# Side-chain swaps in a nanobody against an HPt domain-containing protein

The target was an HPt domain-containing protein from a Planctomycetota bacterium.

Target sequence: MNQHPAFDHQRINSLTELFGNSDAVRDLYIEFLDSCPERLAVIKQGVIDRRADLIEFAAHAIHGTSANIGVLNIEETSAAIQSVAHQHQFALVGAYVSELEEQIDGLREHIDLRAVI

Starting nanobody, numbered sequentially along the chain: QVQLVESGGGSVQAGGSLRLSCVASGDISSLRVMGWFRQAPGKEREGVAALSIRLDKTYYADSVKGRFTVSLDNAKNTVYLQMNSLKPEDTALYYCAAATIVPPGGLLAELYDYWGQGTQVTVSA

This is the structural model for those sequences.
Amino acid sequence: MNQHPAFDHQRINSLTELFGNSDAVRDLYIEFLDSCPERLAVIKQGVIDRRADLIEFAAHAIHGTSANIGVLNIEETSAAIQSVAHQHQFALVGAYVSELEEQIDGLREHIDLRAVI
Amino acid sequence: QVQLVESGGGSVQAGGSLRLSCVASGDISSLRVMGWFRQAPGKEREGVAALSIRLDKTYYADSVKGRFTVSLDNAKNTVYLQMNSLKPEDTALYYCAAATIVPPGGLLAELYDYWGQGTQVTVSA
């Protein structure tokens, strides 16, 4: 079950003004989405290997980009992954990864159906 | 440090309504979720309802869906629990809680950092 994306519209509007067009902002979202499978794989393998450092590094990358392009639900979930991974709570990491996958799928669906964010 | 103060508890007959309030104060800027938990005598504490502050997303236990509504007044830093169609099994000590990350499913008590002292709700048959 995919989650609807939660957007920071003020941030998205600022990016649109900065780049001068909505196509450039949409391309940032596509680039972000294209980077997610590899980073999710690192997180999942980190859970298996109990490597908090790898989980935190990959989750930090997702968090930083999602914050910059204004995807609030992905931003919050990726921050939560960093926090619980830091505390070595790998079962909770797994639960958040499942939620993050739903959020990423929901964002991909949103982008595929629309010309603009 | 965050302080949470509940109010609005009391006694009511089955079918009645109550509204609980919880005021958050202190270093509240980092909070991401506020919620309600309850514990009846001899039972384990259970999640009731929660609200993601930034996402305005709500979470409910199945036992209260359609009867209870959680809401937030950002200007007052206050979360509410409107409890309608109350049943005797809703009798419990109700706790306000808050956290800096939204737990998976919203209601995992172990991830809530701050807790109020609780307010008693008693529902008579």

All structures and binding outcomes here were computed predictions, not measurements.

## 1. Positions 101, 102 and 111

We begin in the nanobody's CDR3, with isoleucine 101 to phenylalanine, valine 102 to alanine and leucine 111 to tryptophan. On the target, Ile101 had rested against Ala80 and Leu111 against Leu92, while Val102 made a backbone hydrogen bond to Tyr96.

Predicted binding was far weaker, with no reliable pose. Perhaps the aromatic rings crowded spots suited to smaller side chains. The starting design remained the parent, our running best.

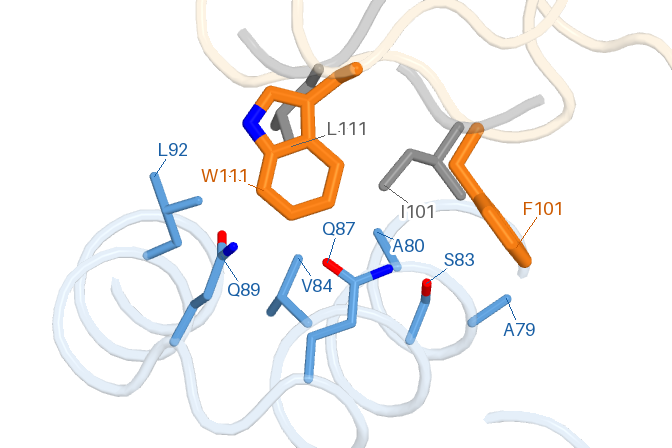
Leucine 111 to tryptophan and isoleucine 101 to phenylalanine, with old side chains gray, new ones orange and target residues, including Ala80 and Leu92, blue. Throughout, dashed lines are the polar contacts of just the one model drawn; the discussion ignores those that don't recur across predictions.

## 2. Positions 102 and 105

Staying in CDR3, take valine 102 to proline and glycine 105 to phenylalanine. The valine had its backbone bond to target Tyr96; the glycine had no lasting contact.

The modelled interface deteriorated, so the parent stayed. Yet Pro102 kept that bond and touched target Glu76, while Phe105 lay against target Ser98, Glu99 and Glu102, with a backbone hydrogen bond to Glu99. These added contacts did not explain the decline.

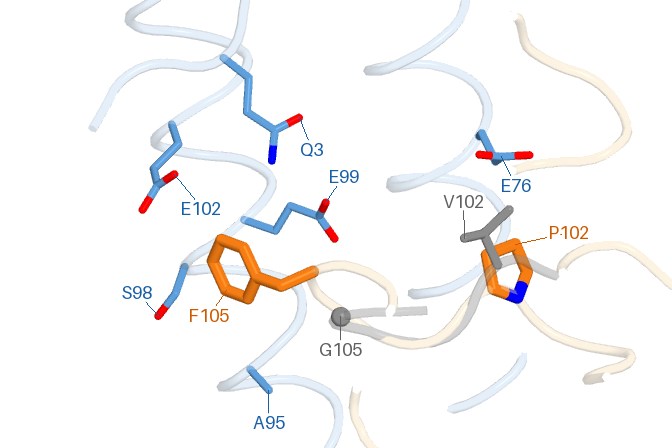
Glycine 105 to phenylalanine and valine 102 to proline, with target Glu76, Ser98, Glu99 and Glu102.

## 3. Positions 57 and 105

Now pair glycine 105 to phenylalanine with lysine 57 to glutamine, in CDR2. The lysine had only grazed target Gln3 and Glu99.

Predicted affinity was essentially unchanged, and the parent stood. Phe105 made the same contacts as before, and Gln57 brushed target Gln3, His4 and Asn73. Losses elsewhere may have offset the gain: the nanobody's Arg32 lost its salt bridge to target Glu76, and Arg54 and Ile101 stopped packing against target Glu76 and Ala80, respectively.

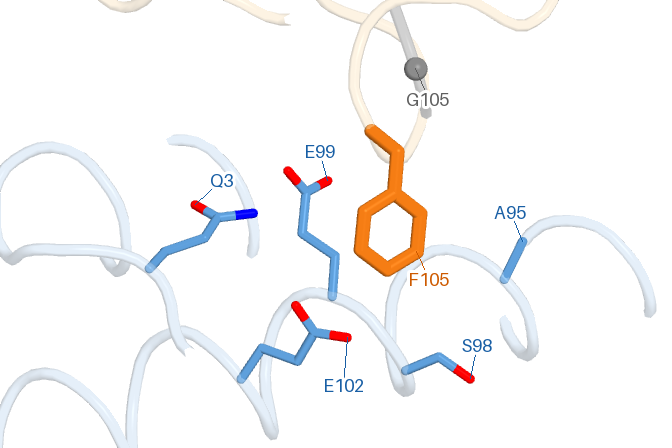
Glycine 105 to phenylalanine, with target Ser98, Glu99 and Glu102.

## 4. Positions 32, 54 and 111

This candidate combined arginine 32 to lysine in CDR1, arginine 54 to histidine in CDR2 and leucine 111 to valine. Both arginines had formed salt bridges to target Glu76, Arg54 also to Glu75, and the leucine had met target Leu92.

The calculation strongly disfavored it and found no convincing pose. Histidine is mostly uncharged and lysine lacks arginine's broad guanidinium group, so the hold on the glutamates may have suffered.

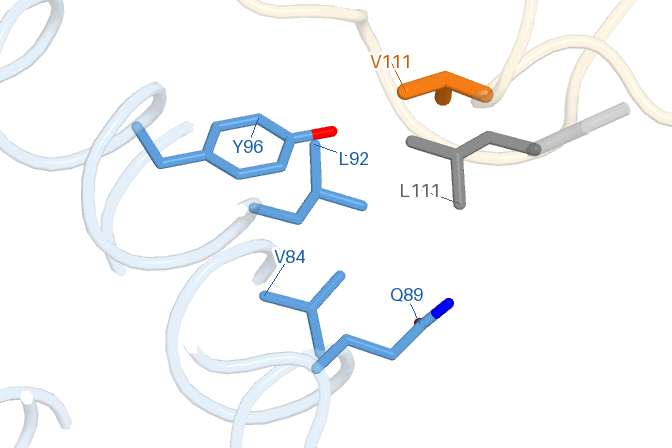
Leucine 111 to valine, with target Val84, Leu92 and Tyr96.

## 5. Positions 54 and 103

Next came arginine 54 to leucine and, in CDR3, proline 103 to arginine. The arginine had bridged target Glu75 and Glu76; the proline had just skimmed target Tyr96.

Predicted affinity decreased sharply, leaving no trustworthy pose. Leucine cannot pair with a carboxylate, and losing the proline may also have loosened the loop.

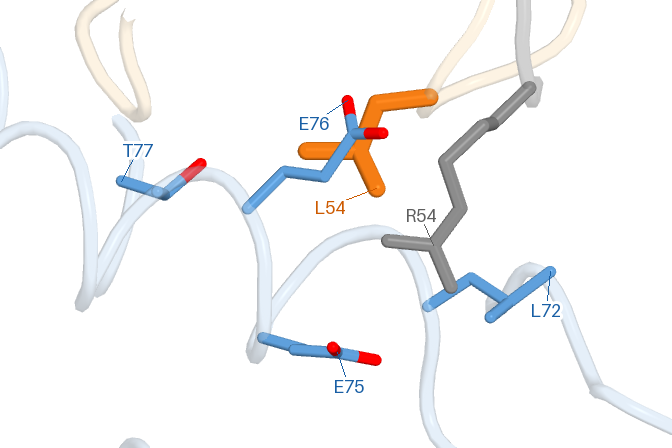
Arginine 54 to leucine, laid onto the parent's pose, with target Glu75 and Glu76.

## 6. Positions 32, 54, 57 and 101

Consider arginine 32 to glutamine, arginine 54 to glycine, lysine 57 to glutamate and isoleucine 101 to valine. On the target, the arginines had held Glu76, Arg54 also Glu75, the lysine had brushed Gln3 and Glu99, and the isoleucine had covered Ala80.

These swaps were predicted to destabilize the complex greatly, and no dependable pose emerged. Removing three positive charges and adding a negative one probably suited this acidic surface poorly.

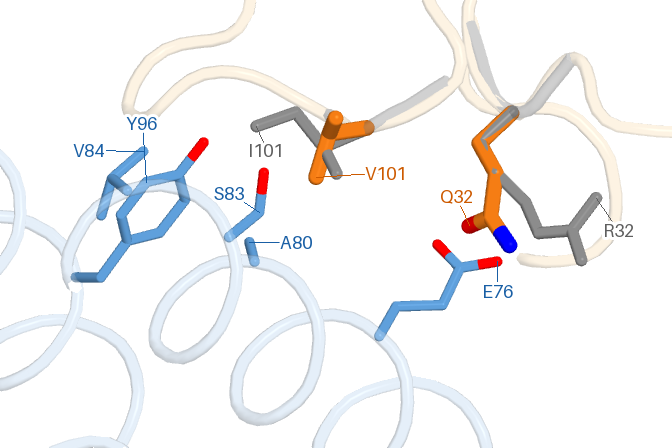
Isoleucine 101 to valine and arginine 32 to glutamine, laid onto the parent's pose, with target Glu76 and Ala80.

## 7. Positions 55 and 108

Here the swaps were leucine 55 to valine in CDR2 and leucine 108 to isoleucine in CDR3. Leu55 had nestled against target Leu72, Asn73 and Glu76; Leu108 had scarcely reached target Leu92.

The modelled interface deteriorated badly, and the starting design was still the parent. Val55 kept all three neighbors and Ile108 had no lasting contact, a change too small to account for the drop.

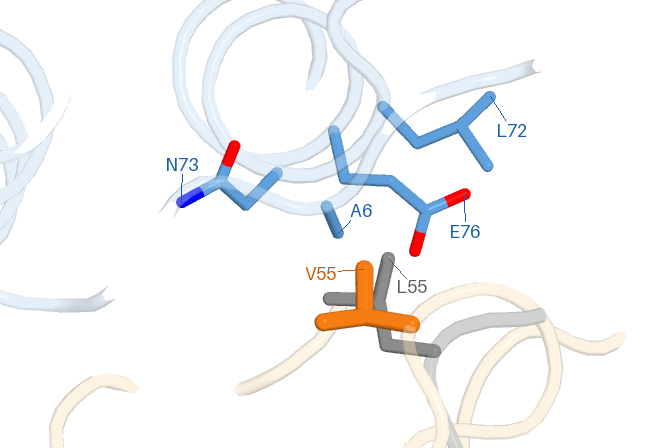
Leucine 55 to valine, with target Leu72, Asn73 and Glu76.

## 8. Positions 55, 57, 102 and 105

Now join leucine 55 to isoleucine with three familiar swaps: lysine 57 to glutamine, valine 102 to proline and glycine 105 to phenylalanine. Of the old residues, Leu55 had sat against target Leu72, Asn73 and Glu76, and Val102 had bonded to Tyr96; the others touched little.

Predicted binding was stronger, and this candidate became the parent. Ile55 kept target Leu72 and Asn73, the familiar swaps repeated their earlier contacts, and the nanobody's Arg54 let go of target Glu76. Those three swaps had not helped in the pairs tried, so the gain may have needed the isoleucine or the whole combination.

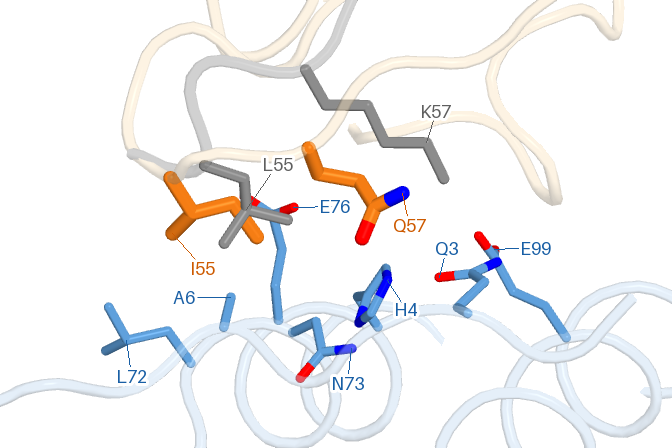
Leucine 55 to isoleucine and lysine 57 to glutamine, with target Gln3, His4, Leu72 and Asn73.

## 9. Positions 55, 105 and 113

The next candidate carried isoleucine 55 to valine, phenylalanine 105 to leucine and, in CDR3, aspartate 113 to lysine. Ile55 had contacted target Leu72 and Asn73, Phe105 had spanned Ser98, Glu99 and Glu102, and Asp113 had no steady partner.

Predicted affinity decreased steeply. Val55 added target Ala6 and Glu76, while Lys113 stayed unengaged. Leu105 kept the backbone bond to target Glu99 but lost the ring's packing, a plausible cause, although Val55 had now appeared in two poor candidates.

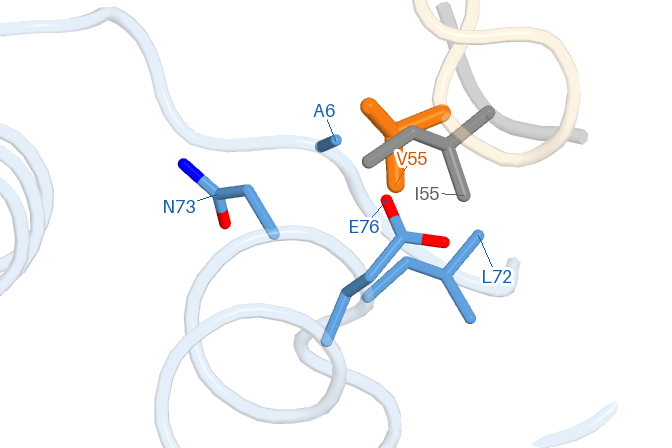
Isoleucine 55 to valine, with target Ala6, Leu72, Asn73 and Glu76.

## 10. Positions 57, 104, 105 and 111

Take glutamine 57 to histidine, proline 104 to methionine, phenylalanine 105 to histidine and leucine 111 to tyrosine. Gln57 had grazed target Gln3, His4 and Asn73. The other three had lined one target helix: Pro104 at Ala95 and Tyr96, Phe105 around Glu99, and Leu111 at Leu92 and Tyr96.

This set was heavily disfavored by the calculation, with no credible pose. It may have disturbed too much of CDR3's nonpolar face at once.

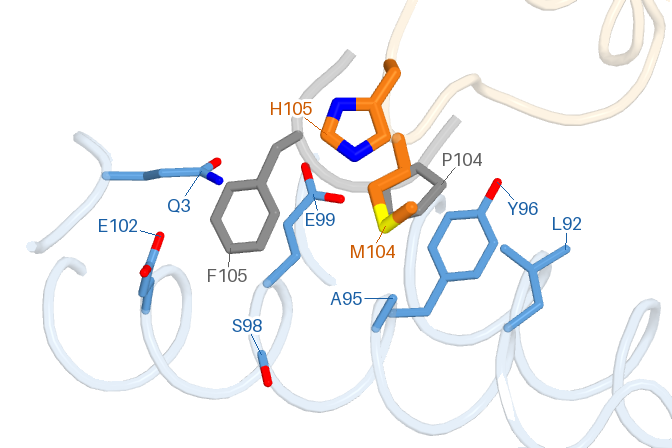
Proline 104 to methionine and phenylalanine 105 to histidine, with target Ala95, Tyr96 and Glu99.

## 11. Positions 56 and 104

Then came aspartate 56 to methionine, in CDR2, and proline 104 to valine. The aspartate had lightly touched target Ala6; the proline had fitted against Ala95 and Tyr96.

Predicted binding was much weaker, and the pose became uncertain. Both candidates lacking Pro104 fared this way, suggesting that its rigid ring shaped the loop, though it was never swapped alone.

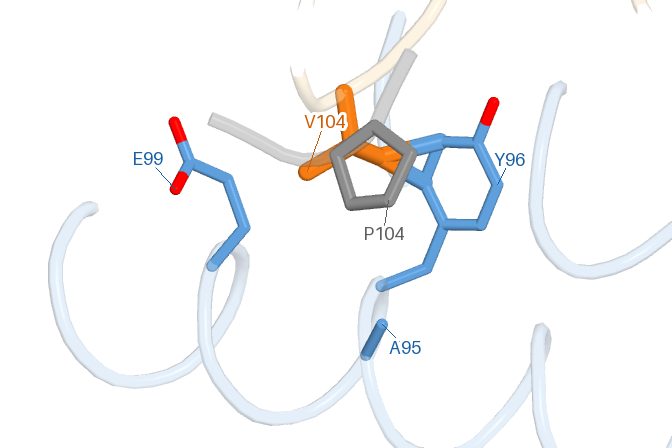
Proline 104 to valine, with target Ala95, Tyr96 and Glu99.

## 12. Positions 52, 102, 108 and 111

This candidate had serine 52 to valine in CDR2, proline 102 to glutamate, leucine 108 to valine and leucine 111 to arginine. On the target, Ser52 had skimmed Glu76 and Leu108 Leu92, while Pro102 had engaged Glu76 and Tyr96, and Leu111 Leu92 and Tyr96.

The swaps were predicted to destabilize the complex severely; no reliable pose remained. The new glutamate may have repelled target Glu76, and the arginine would have brought charge to a greasy patch.

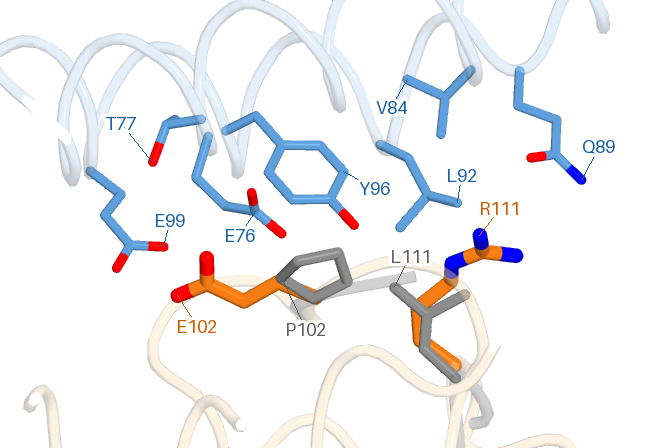
Proline 102 to glutamate and leucine 111 to arginine, with target Glu76, Leu92 and Tyr96.

## 13. Positions 31, 55 and 108

Now consider leucine 31 to isoleucine in CDR1, isoleucine 55 to threonine and leucine 108 to proline. Leu31 had no stable contact, Ile55 had leaned on target Leu72 and Asn73, and Leu108 had just reached Leu92.

The modelled interface improved, giving us a new parent. Thr55 kept both neighbors and added target Ala6, and the nanobody's Gln57 settled against target Gln3. Ile31 and Pro108 made no lasting contact. Threonine's hydroxyl may have suited this partly polar spot better than similarly shaped valine, but loop effects from the other swaps were also possible.

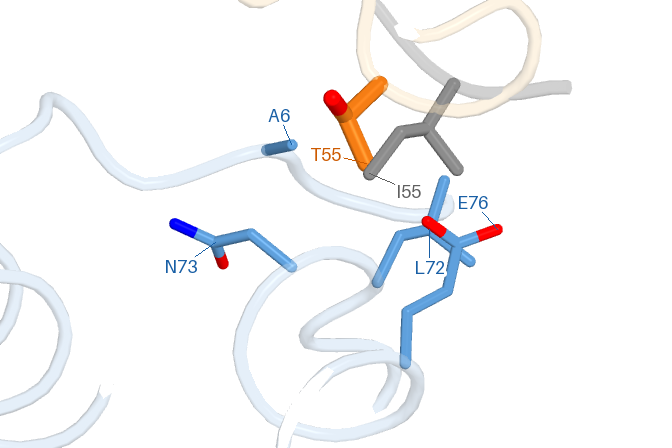
Isoleucine 55 to threonine, with target Ala6, Leu72 and Asn73.

## 14. Positions 59, 103 and 105

Next were tyrosine 59 to phenylalanine in CDR2, proline 103 to tryptophan and phenylalanine 105 to tyrosine. Tyr59 had hydrogen-bonded to target Glu99, Pro103 had brushed Tyr96 and Glu99, and Phe105 had covered Ser98, Glu99 and Glu102.

Predicted affinity decreased drastically, without a convincing pose. Position 59 lost its hydrogen-bonding hydroxyl, and a bulky tryptophan may have distorted CDR3.

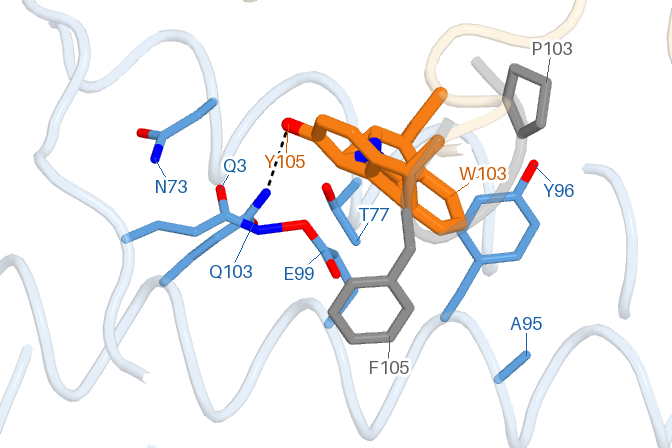
Phenylalanine 105 to tyrosine and proline 103 to tryptophan, with target Ala95, Tyr96 and Glu99.

## 15. Positions 52 and 109

Take serine 52 to glycine and, in CDR3, alanine 109 to valine. The serine had only grazed target Glu76, and the alanine had no regular partner.

The calculation favored this candidate, and it replaced the parent. Neither new residue held a contact, but the nanobody's Arg32 regained its salt bridge to target Glu76. The benefit was probably indirect, perhaps through extra room around that glutamate.

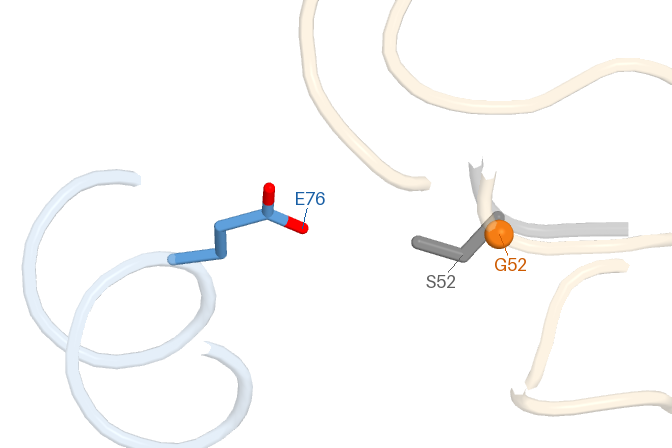
Serine 52 to glycine, with target Glu76.

## What the target wanted

That last candidate was the best overall, with a confidently modelled interface and far stronger predicted binding than the start.

Final nanobody: QVQLVESGGGSVQAGGSLRLSCVASGDISSIRVMGWFRQAPGKEREGVAALGIRTDQTYYADSVKGRFTVSLDNAKNTVYLQMNSLKPEDTALYYCAAATIPPPFGLPVELYDYWGQGTQVTVSA

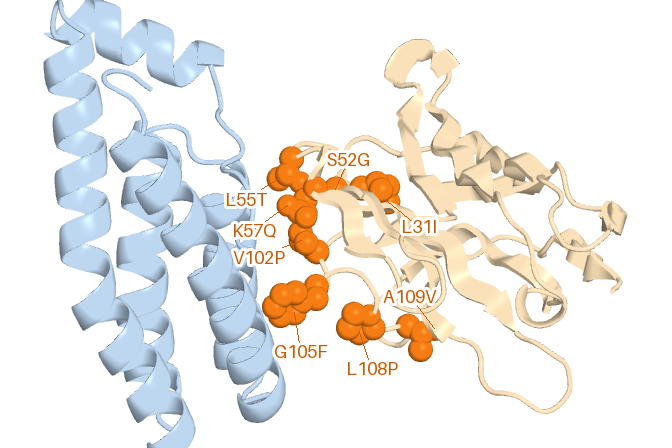
The final complex, with the target pale blue, the nanobody pale orange and side chains that differ from the start as orange spheres.

So what did the predictions favor? Since swaps always came in groups, each preference is an inference. First came positive charge: nanobody Arg32 and Arg54 facing target Glu76, with Arg54 also reaching Glu75. Nearby, small, polar Thr55 fitted against target Ala6, Leu72 and Asn73, Gln57 met Gln3, and Tyr59 offered a hydroxyl to Glu99.

In CDR3, the predictions favored nonpolar, often rigid side chains. Ile101 covered target Ala80, Pro102 packed against Glu76 with a backbone bond to Tyr96, and Pro104 lay on Leu92, Ala95 and Tyr96. Phe105 spread its ring over target Ser98, Glu99 and Glu102, and Leu111 met Leu92.

The calculations argued against replacing the nanobody's Arg32, Arg54, Pro103, Pro104 or Leu111, against valine at 55, and against bringing negative charge near the target's glutamates. Extra contacts alone did not guarantee stronger predicted binding.